Side-chain swaps in an antibody Fv against a Paenibacillus anti-anti-sigma factor

The target is an anti-anti-sigma factor from Paenibacillus: MHLQVETVFEESEYTIMLKGLVDYSTIDQFSFHPPEQTSQITLDLSEVEFIDSTGIGTILSVIHYAGERQIGVEFEGLNDATQELFETLGVFKIMEALLRERC

The starting Fv, with VH and VL each numbered sequentially: VH: QVQLQQSGPGLVKPSQTLSLTCGISGDSISNILYAWNWLRQSPSRGLEWLGRTYYLSEWRNDYAVSMKSRITINPDTSRNQFSLQLNSVTPEDTAVYYCARLKRQWFAAGGGRIDVWGRGTLVTVSS VL: QSVLTQPPSASGTPGQRVTISCSGSSSIIERTEVNWYQQVPGKPPKLLIYYDNRRASGVSDRFSGSKSGTSASLAISGLQSEDEADYYCEAYDSSLGEIVFGGGTKLTVL

All structures and binding effects here are model predictions, and experiments might show something different.

The first variant is VH I32->Y + VH F107->Y. VH I32 rests against target L78, Q83 and F92, while VH F107 fills a hydrophobic patch made of target I63, A66, G67, V73, M95 and L98. Predicted binding is reduced, so the starting design remains the parent, the best so far. VH Y32 and VH Y55 gain hydrogen bonds to target E87, but VH Y107 lies only against L99. Leaving the patch may cost more than those bonds return.

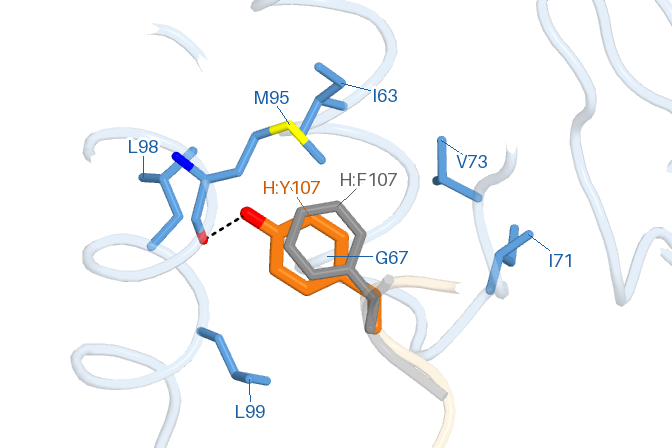
VH F107->Y near target I63, V73 and L99, with the old side chain gray, the new one orange and target residues blue. These views use one predicted model apiece and draw its polar contacts as dashes; the text counts only contacts that most of the models share.

Next comes VH I32->R + VH K103->N + VL R54->T. VH I32 sits by target L78 and F92, VH K103 forms salt bridges with E74 and E76, and VL R54 hydrogen-bonds to S39 and the E11 backbone. The predicted effect is strongly negative. The Fv cannot be placed reliably, so lost salt bridges and a charge in a greasy site are only plausible causes.

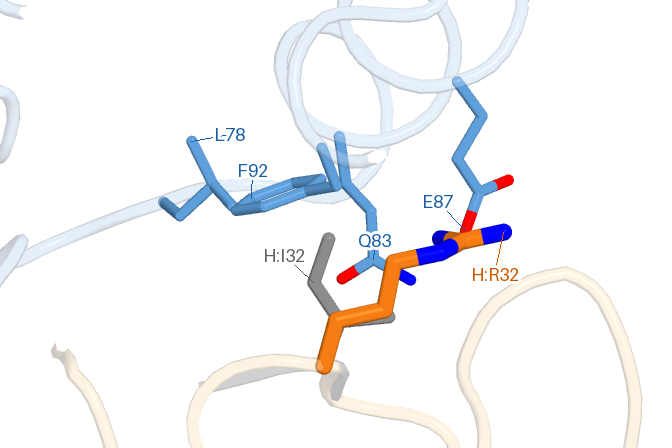
VH I32->R, overlaid on the parent's pose, near target L78, Q83 and F92.

VH L33->I + VH F107->Y changes a leucine touching target F75 and L78, along with the ring in the hydrophobic patch. Predicted binding is essentially unchanged, and the parent stays. VH I33 keeps the same partners, and this time VH Y107 remains against target I63, G67, V73 and L98. Tyrosine can apparently fit here, depending on what changes with it.

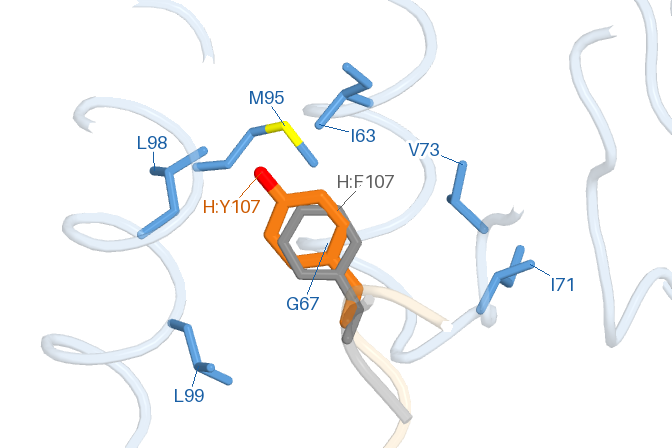
VH F107->Y among target I63, G67, V73 and L98.

In VH I32->L + VH S57->K + VH F107->K, the residues facing target L78 and the patch change together with a serine that grazes K93. Predicted binding drops. VH L32 keeps its neighbours but lacks the backbone hydrogen bond to target Q83, and VH K57 stays peripheral. VH K107 turns toward target Q70 and G72, probably because the patch offers its charge no partner. A new backbone bond between VH A108 and target L99 does not make up the difference.

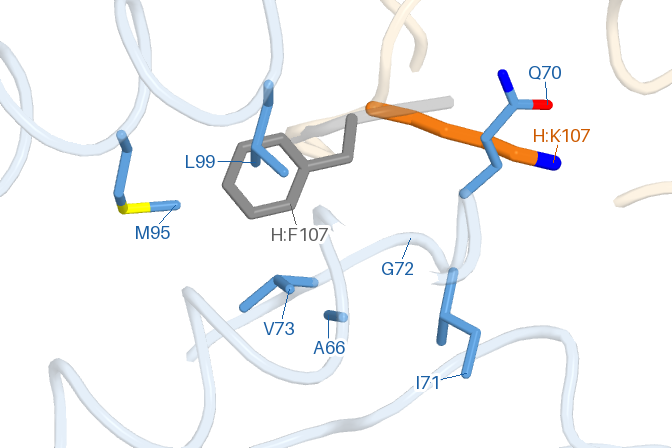
VH F107->K with target A66, Q70, G72 and M95.

VH N31->S + VH L56->F + VH A109->D spans all three heavy-chain loops. The asparagine brushes target Q83, the leucine lies on F92 and E96, and the alanine has no stable partner. Predicted binding is improved, and this becomes the parent. VH F56 extends to target M95, VH D109 forms a salt bridge with R102, and VH S31 stays marginal. The larger nonpolar surface, the charge pair or both could be responsible.

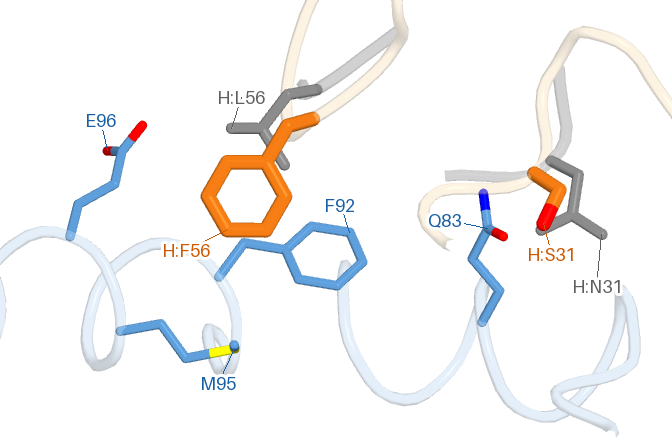
VH L56->F + VH N31->S with target Q83, F92, M95 and E96.

VH F56->R + VH S57->T replaces that new ring on target F92, M95 and E96, and the adjacent serine, which now also meets F92. Predicted binding falls sharply. Neither new residue holds a contact, and VL R54 loses its hydrogen bonds to target E11 and S39. Arginine seems a poor match for this largely nonpolar spot, despite the nearby glutamate.

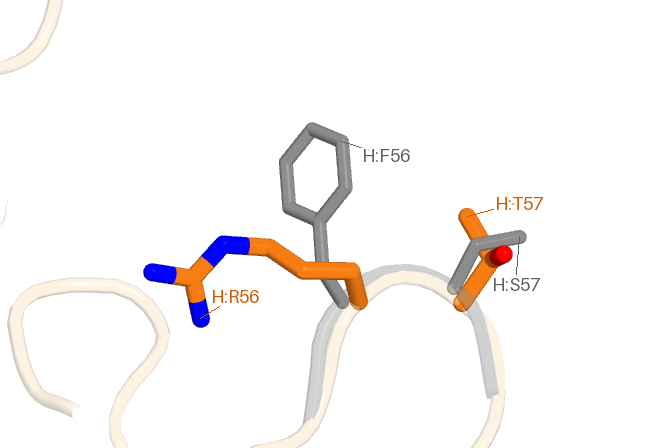
VH F56->R + VH S57->T, with the parent overlaid on the variant's pose.

With VH F56->I + VH F107->H, two phenylalanines go: one over target F92 and M95, the other in the patch, its backbone now bonded to R102. The predicted effect is large and negative. VH I56 retains only target F92, and VH H107 merely skims the patch's rim. Lost hydrophobic burial likely outweighs the new contacts of VH W106 with target L99 and VL R55 with target E11.

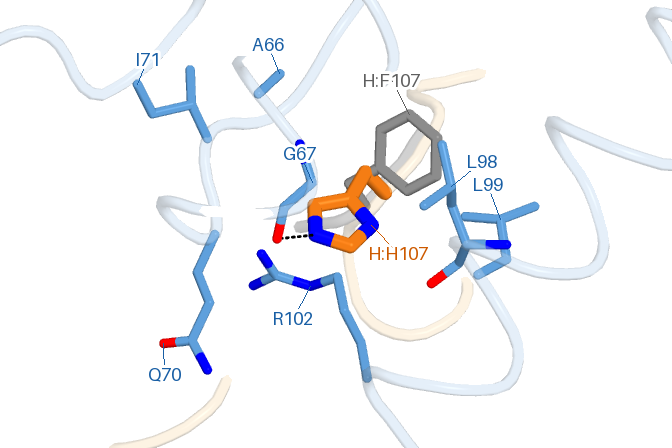
VH F107->H near target A66, Q70, L99 and R102.

VH S31->Y + VH Y55->F alters two fringe residues, both lightly touching target Q83 and the tyrosine also E87. Predicted binding is reduced. VH Y31 leans on target L78 and hydrogen-bonds to its backbone, while VH F55 still brushes E87. These contacts do not explain the loss.

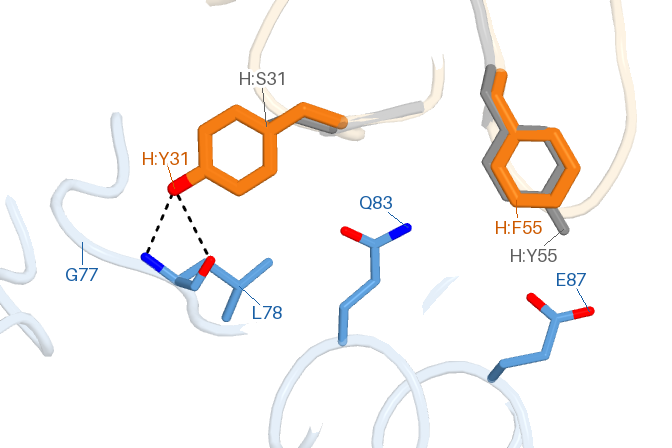
VH S31->Y + VH Y55->F beside target G77, L78, Q83 and E87.

VH S31->D + VH L33->F + VH Y55->I takes the same fringe pair plus the leucine on target F75 and L78. The predicted effect is negative. VH D31 and VH I55 have no lasting partners, VH F33 spreads onto target E76 and G77, and VH I32 lets go of L78 and Q83. The bulkier ring may displace its neighbour, a cost that new CDR-H2 contacts with target K93, E96 and L99 apparently cannot cover.

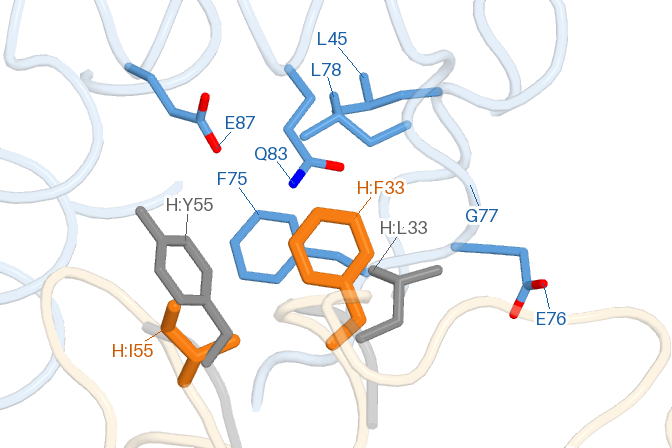
VH L33->F + VH Y55->I with target F75, L78, Q83 and E87.

In VH I32->V + VH S57->V + VH R113->E, the isoleucine and serine both border target F92, and the arginine pairs with E74. Predicted binding is greatly reduced, and no dependable pose emerges. Repulsion between VH E113 and target E74 is the natural suspect, though the valines cannot be cleared.

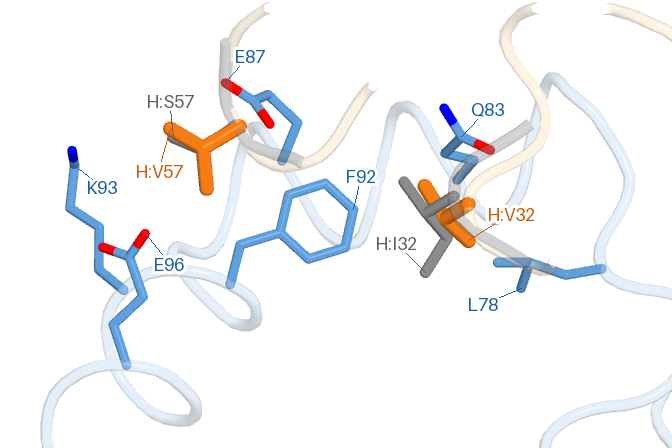
VH I32->V + VH S57->V, overlaid on the parent's pose, near target L78, Q83, F92 and K93.

VH W106->F + VH F107->L trims adjacent CDR-H3 residues. The tryptophan contacts target F75 and M95 and bonds backbone to backbone with V73, and the phenylalanine occupies the patch. The predicted effect is positive, making this the new parent. VH F106 preserves the tryptophan's interactions, while VH L107 sits on target A66, M95 and L98 and keeps the backbone bond to R102. The smaller pair may fit more comfortably together, but the contacts alone do not explain the gain, and VL R54 even loses its hydrogen bonds.

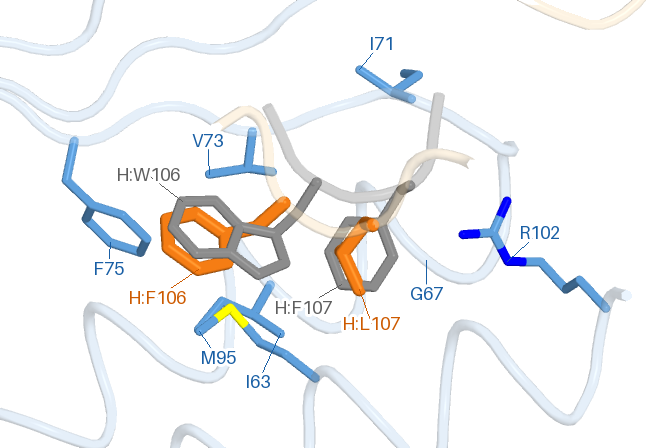
VH W106->F + VH F107->L with target V73, F75, M95 and R102.

VH S30->D + VH Y55->E + VH L107->Y follows. The serine's backbone bonds to target Q83, the tyrosine grazes E87, and the leucine lies in the patch. Predicted binding declines steeply. VH D30 keeps the bond and VH Y107 covers the patch broadly, but VH E55 puts a negative charge beside target E87. That repulsion is a likely contributor.

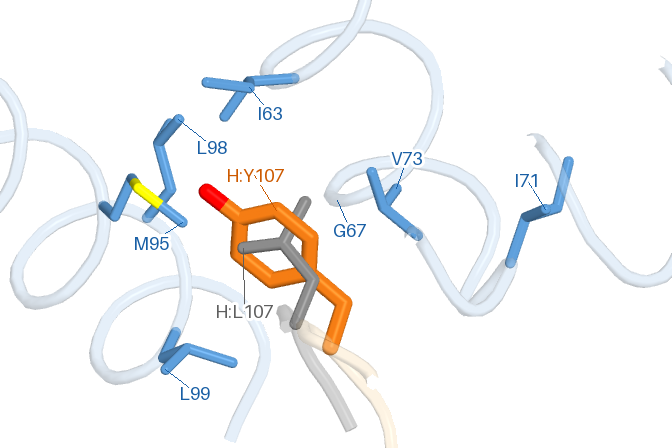
VH L107->Y among target I63, V73, M95 and L99.

VH L107->F + VL R31->K returns a ring to the site on target A66, M95 and L98 and changes an arginine just within reach of C103. Predicted binding is reduced. VH F107 touches more of the patch, and VL K31 makes no persistent contact. Since the VL site is marginal, this hints that leucine suits VH 107 better alongside VH F106, although the swap is not isolated.

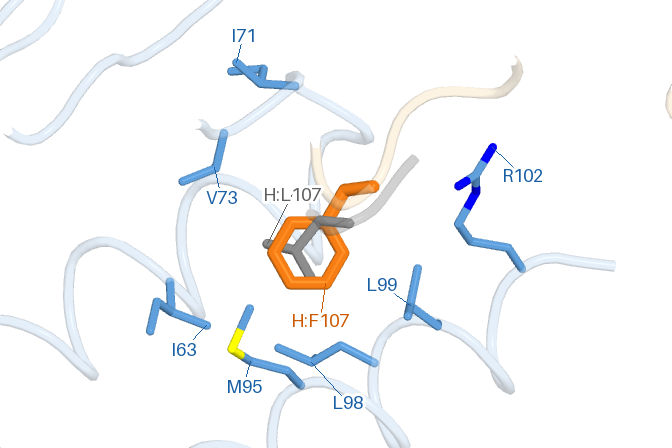
VH L107->F with target I63, V73, L98 and R102.

VH S30->T + VH R60->K + VH F106->M involves the serine bonded to target Q83, the arginine paired with E96 and the ring on F75 and M95. The predicted effect is negative. All those interactions survive, and VH M106 also presses against target V73, so the contacts give no clear cause. A flexible methionine may simply fill the space less well than a rigid ring.

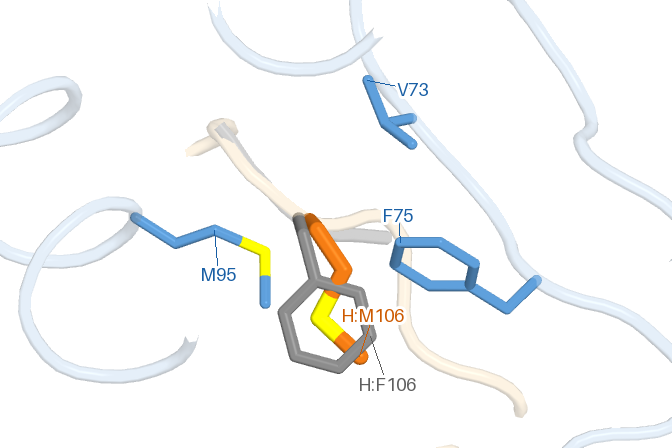
VH F106->M against target V73, F75 and M95.

VH S57->G + VH F106->I exchanges the same ring, plus the serine at the edge of target K93. Predicted binding weakens. VH I106 lies against target V73, F75 and M95 with its backbone bond intact, VH G57 skims E87 and F92, and contacts are even gained elsewhere. The cause is unclear, though a branched side chain in place of a flat one, or a looser CDR-H2, could matter.

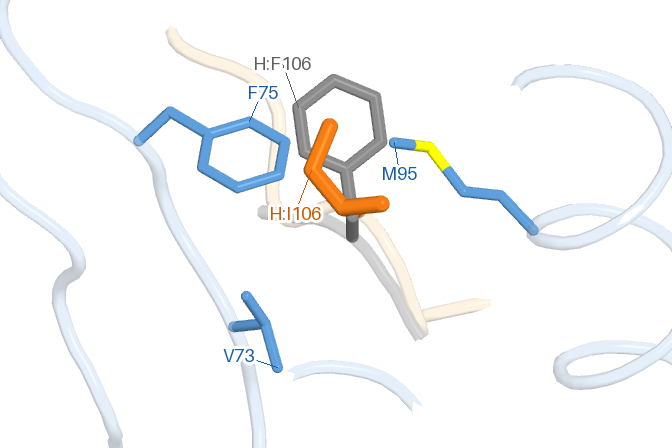
VH F106->I against target V73, F75 and M95.

In VH R104->I + VL Y51->H, the arginine only brushes target V73 and E74, whereas the tyrosine rests on Q40 and E74 and hydrogen-bonds to the latter. Predicted binding holds about level, and the parent is kept. VH I104 is just as peripheral, and VL H51 retains the contact with target Q40 and the bond to E74, which probably explains the tolerance.

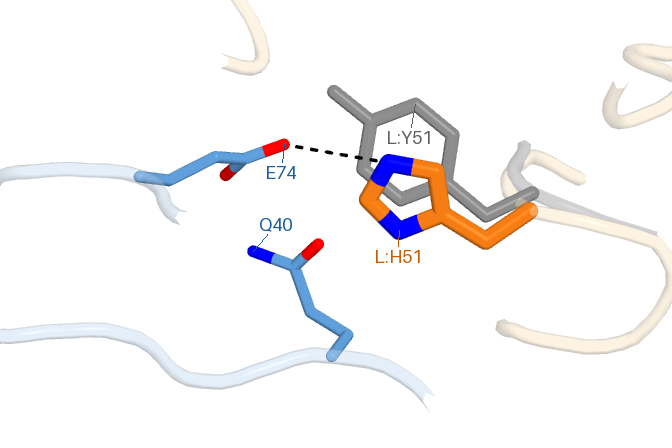
VL Y51->H beside target Q40 and E74.

VH L33->Y + VH F56->G + VL R31->F changes the leucine on target F75 and L78, the ring on F92 and E96, and the arginine near C103. The predicted effect is strongly negative. VH Y33 bonds to the backbone of target G77 and L78, but VH I32 loses its bond to Q83. VH G56 leaves target F92 behind, and VL F31 finds no stable partner. Both the missing ring and crowding in CDR-H1 plausibly contribute.

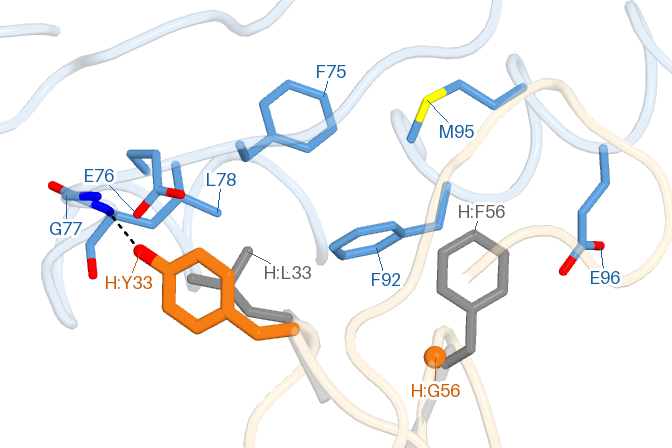
VH L33->Y + VH F56->G with target F75, G77, L78, F92 and E96.

VH S30->D + VH L33->Y + VH F106->Y acts on the serine bonded to target Q83 and the leucine and phenylalanine flanking F75. Predicted binding is much reduced. VH Y33 again bonds to the target backbone and VH Y106 reaches F92, but both VH D30 and VH I32 lose their bonds to Q83. VH I32 loses that bond whenever VH 33 is aromatic, suggesting that a ring there pushes the loop out of place.

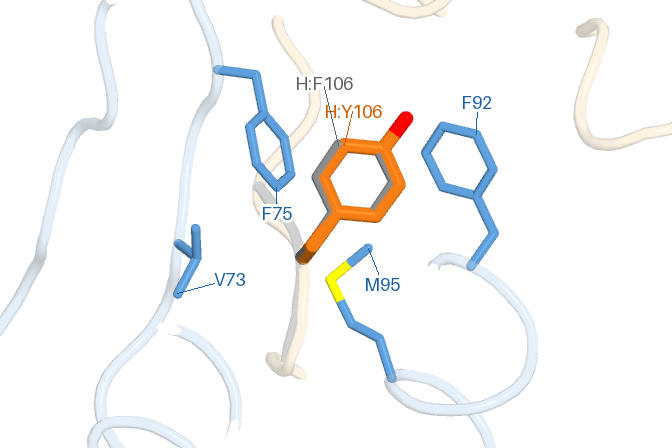
VH F106->Y with target V73, F75, F92 and M95.

The best design carries VH N31->S + VH L56->F + VH W106->F + VH F107->L + VH A109->D, and its predicted binding is greatly improved over the start, with a confidently modelled interface: VH: QVQLQQSGPGLVKPSQTLSLTCGISGDSISSILYAWNWLRQSPSRGLEWLGRTYYFSEWRNDYAVSMKSRITINPDTSRNQFSLQLNSVTPEDTAVYYCARLKRQFLADGGGRIDVWGRGTLVTVSS VL: QSVLTQPPSASGTPGQRVTISCSGSSSIIERTEVNWYQQVPGKPPKLLIYYDNRRASGVSDRFSGSKSGTSASLAISGLQSEDEADYYCEAYDSSLGEIVFGGGTKLTVL

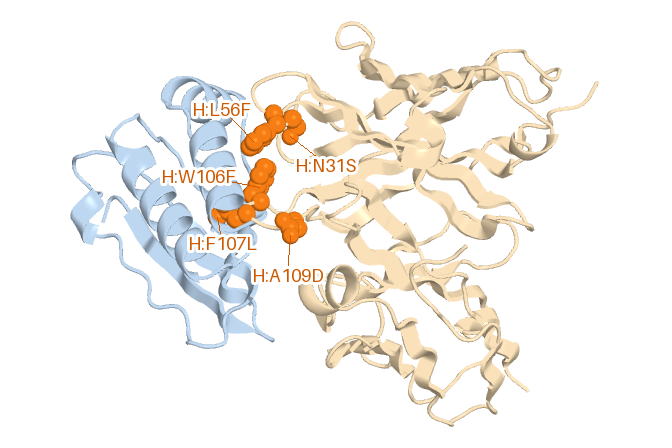
The final complex, with the target pale blue, the Fv pale orange and side chains that differ from the start as orange spheres.

The predictions favor a hydrophobic core of well-sized side chains: phenylalanine at VH 106 on target F75 and M95, its backbone bonded to V73; leucine at VH 107 against target A66, M95 and L98; and phenylalanine at VH 56 over target F92. In CDR-H1 they favor isoleucine at VH 32 and leucine or isoleucine at VH 33, with the backbones of VH 30 and VH 32 bonded to target Q83.

Around that core, they favor keeping basic residues opposite the target's glutamates: VH K103 at E74 and E76, VH R113 at E74, VH R60 at E96 and, in the final model, VL R54 at E13. Polar VH Q105 and VL Y51 supply hydrogen bonds to target Q40 and E74, respectively. The salt bridge from VH D109 to target R102 is less certain, as it is not among the final contacts.

Because every variant combines swaps, the warnings are inferences. The predictions argue against aromatics at VH 33, losing the ring at VH 56, lysine or histidine at VH 107, and acidic side chains facing target E74 or E87. On this surface, extra contacts alone do not ensure better predicted binding.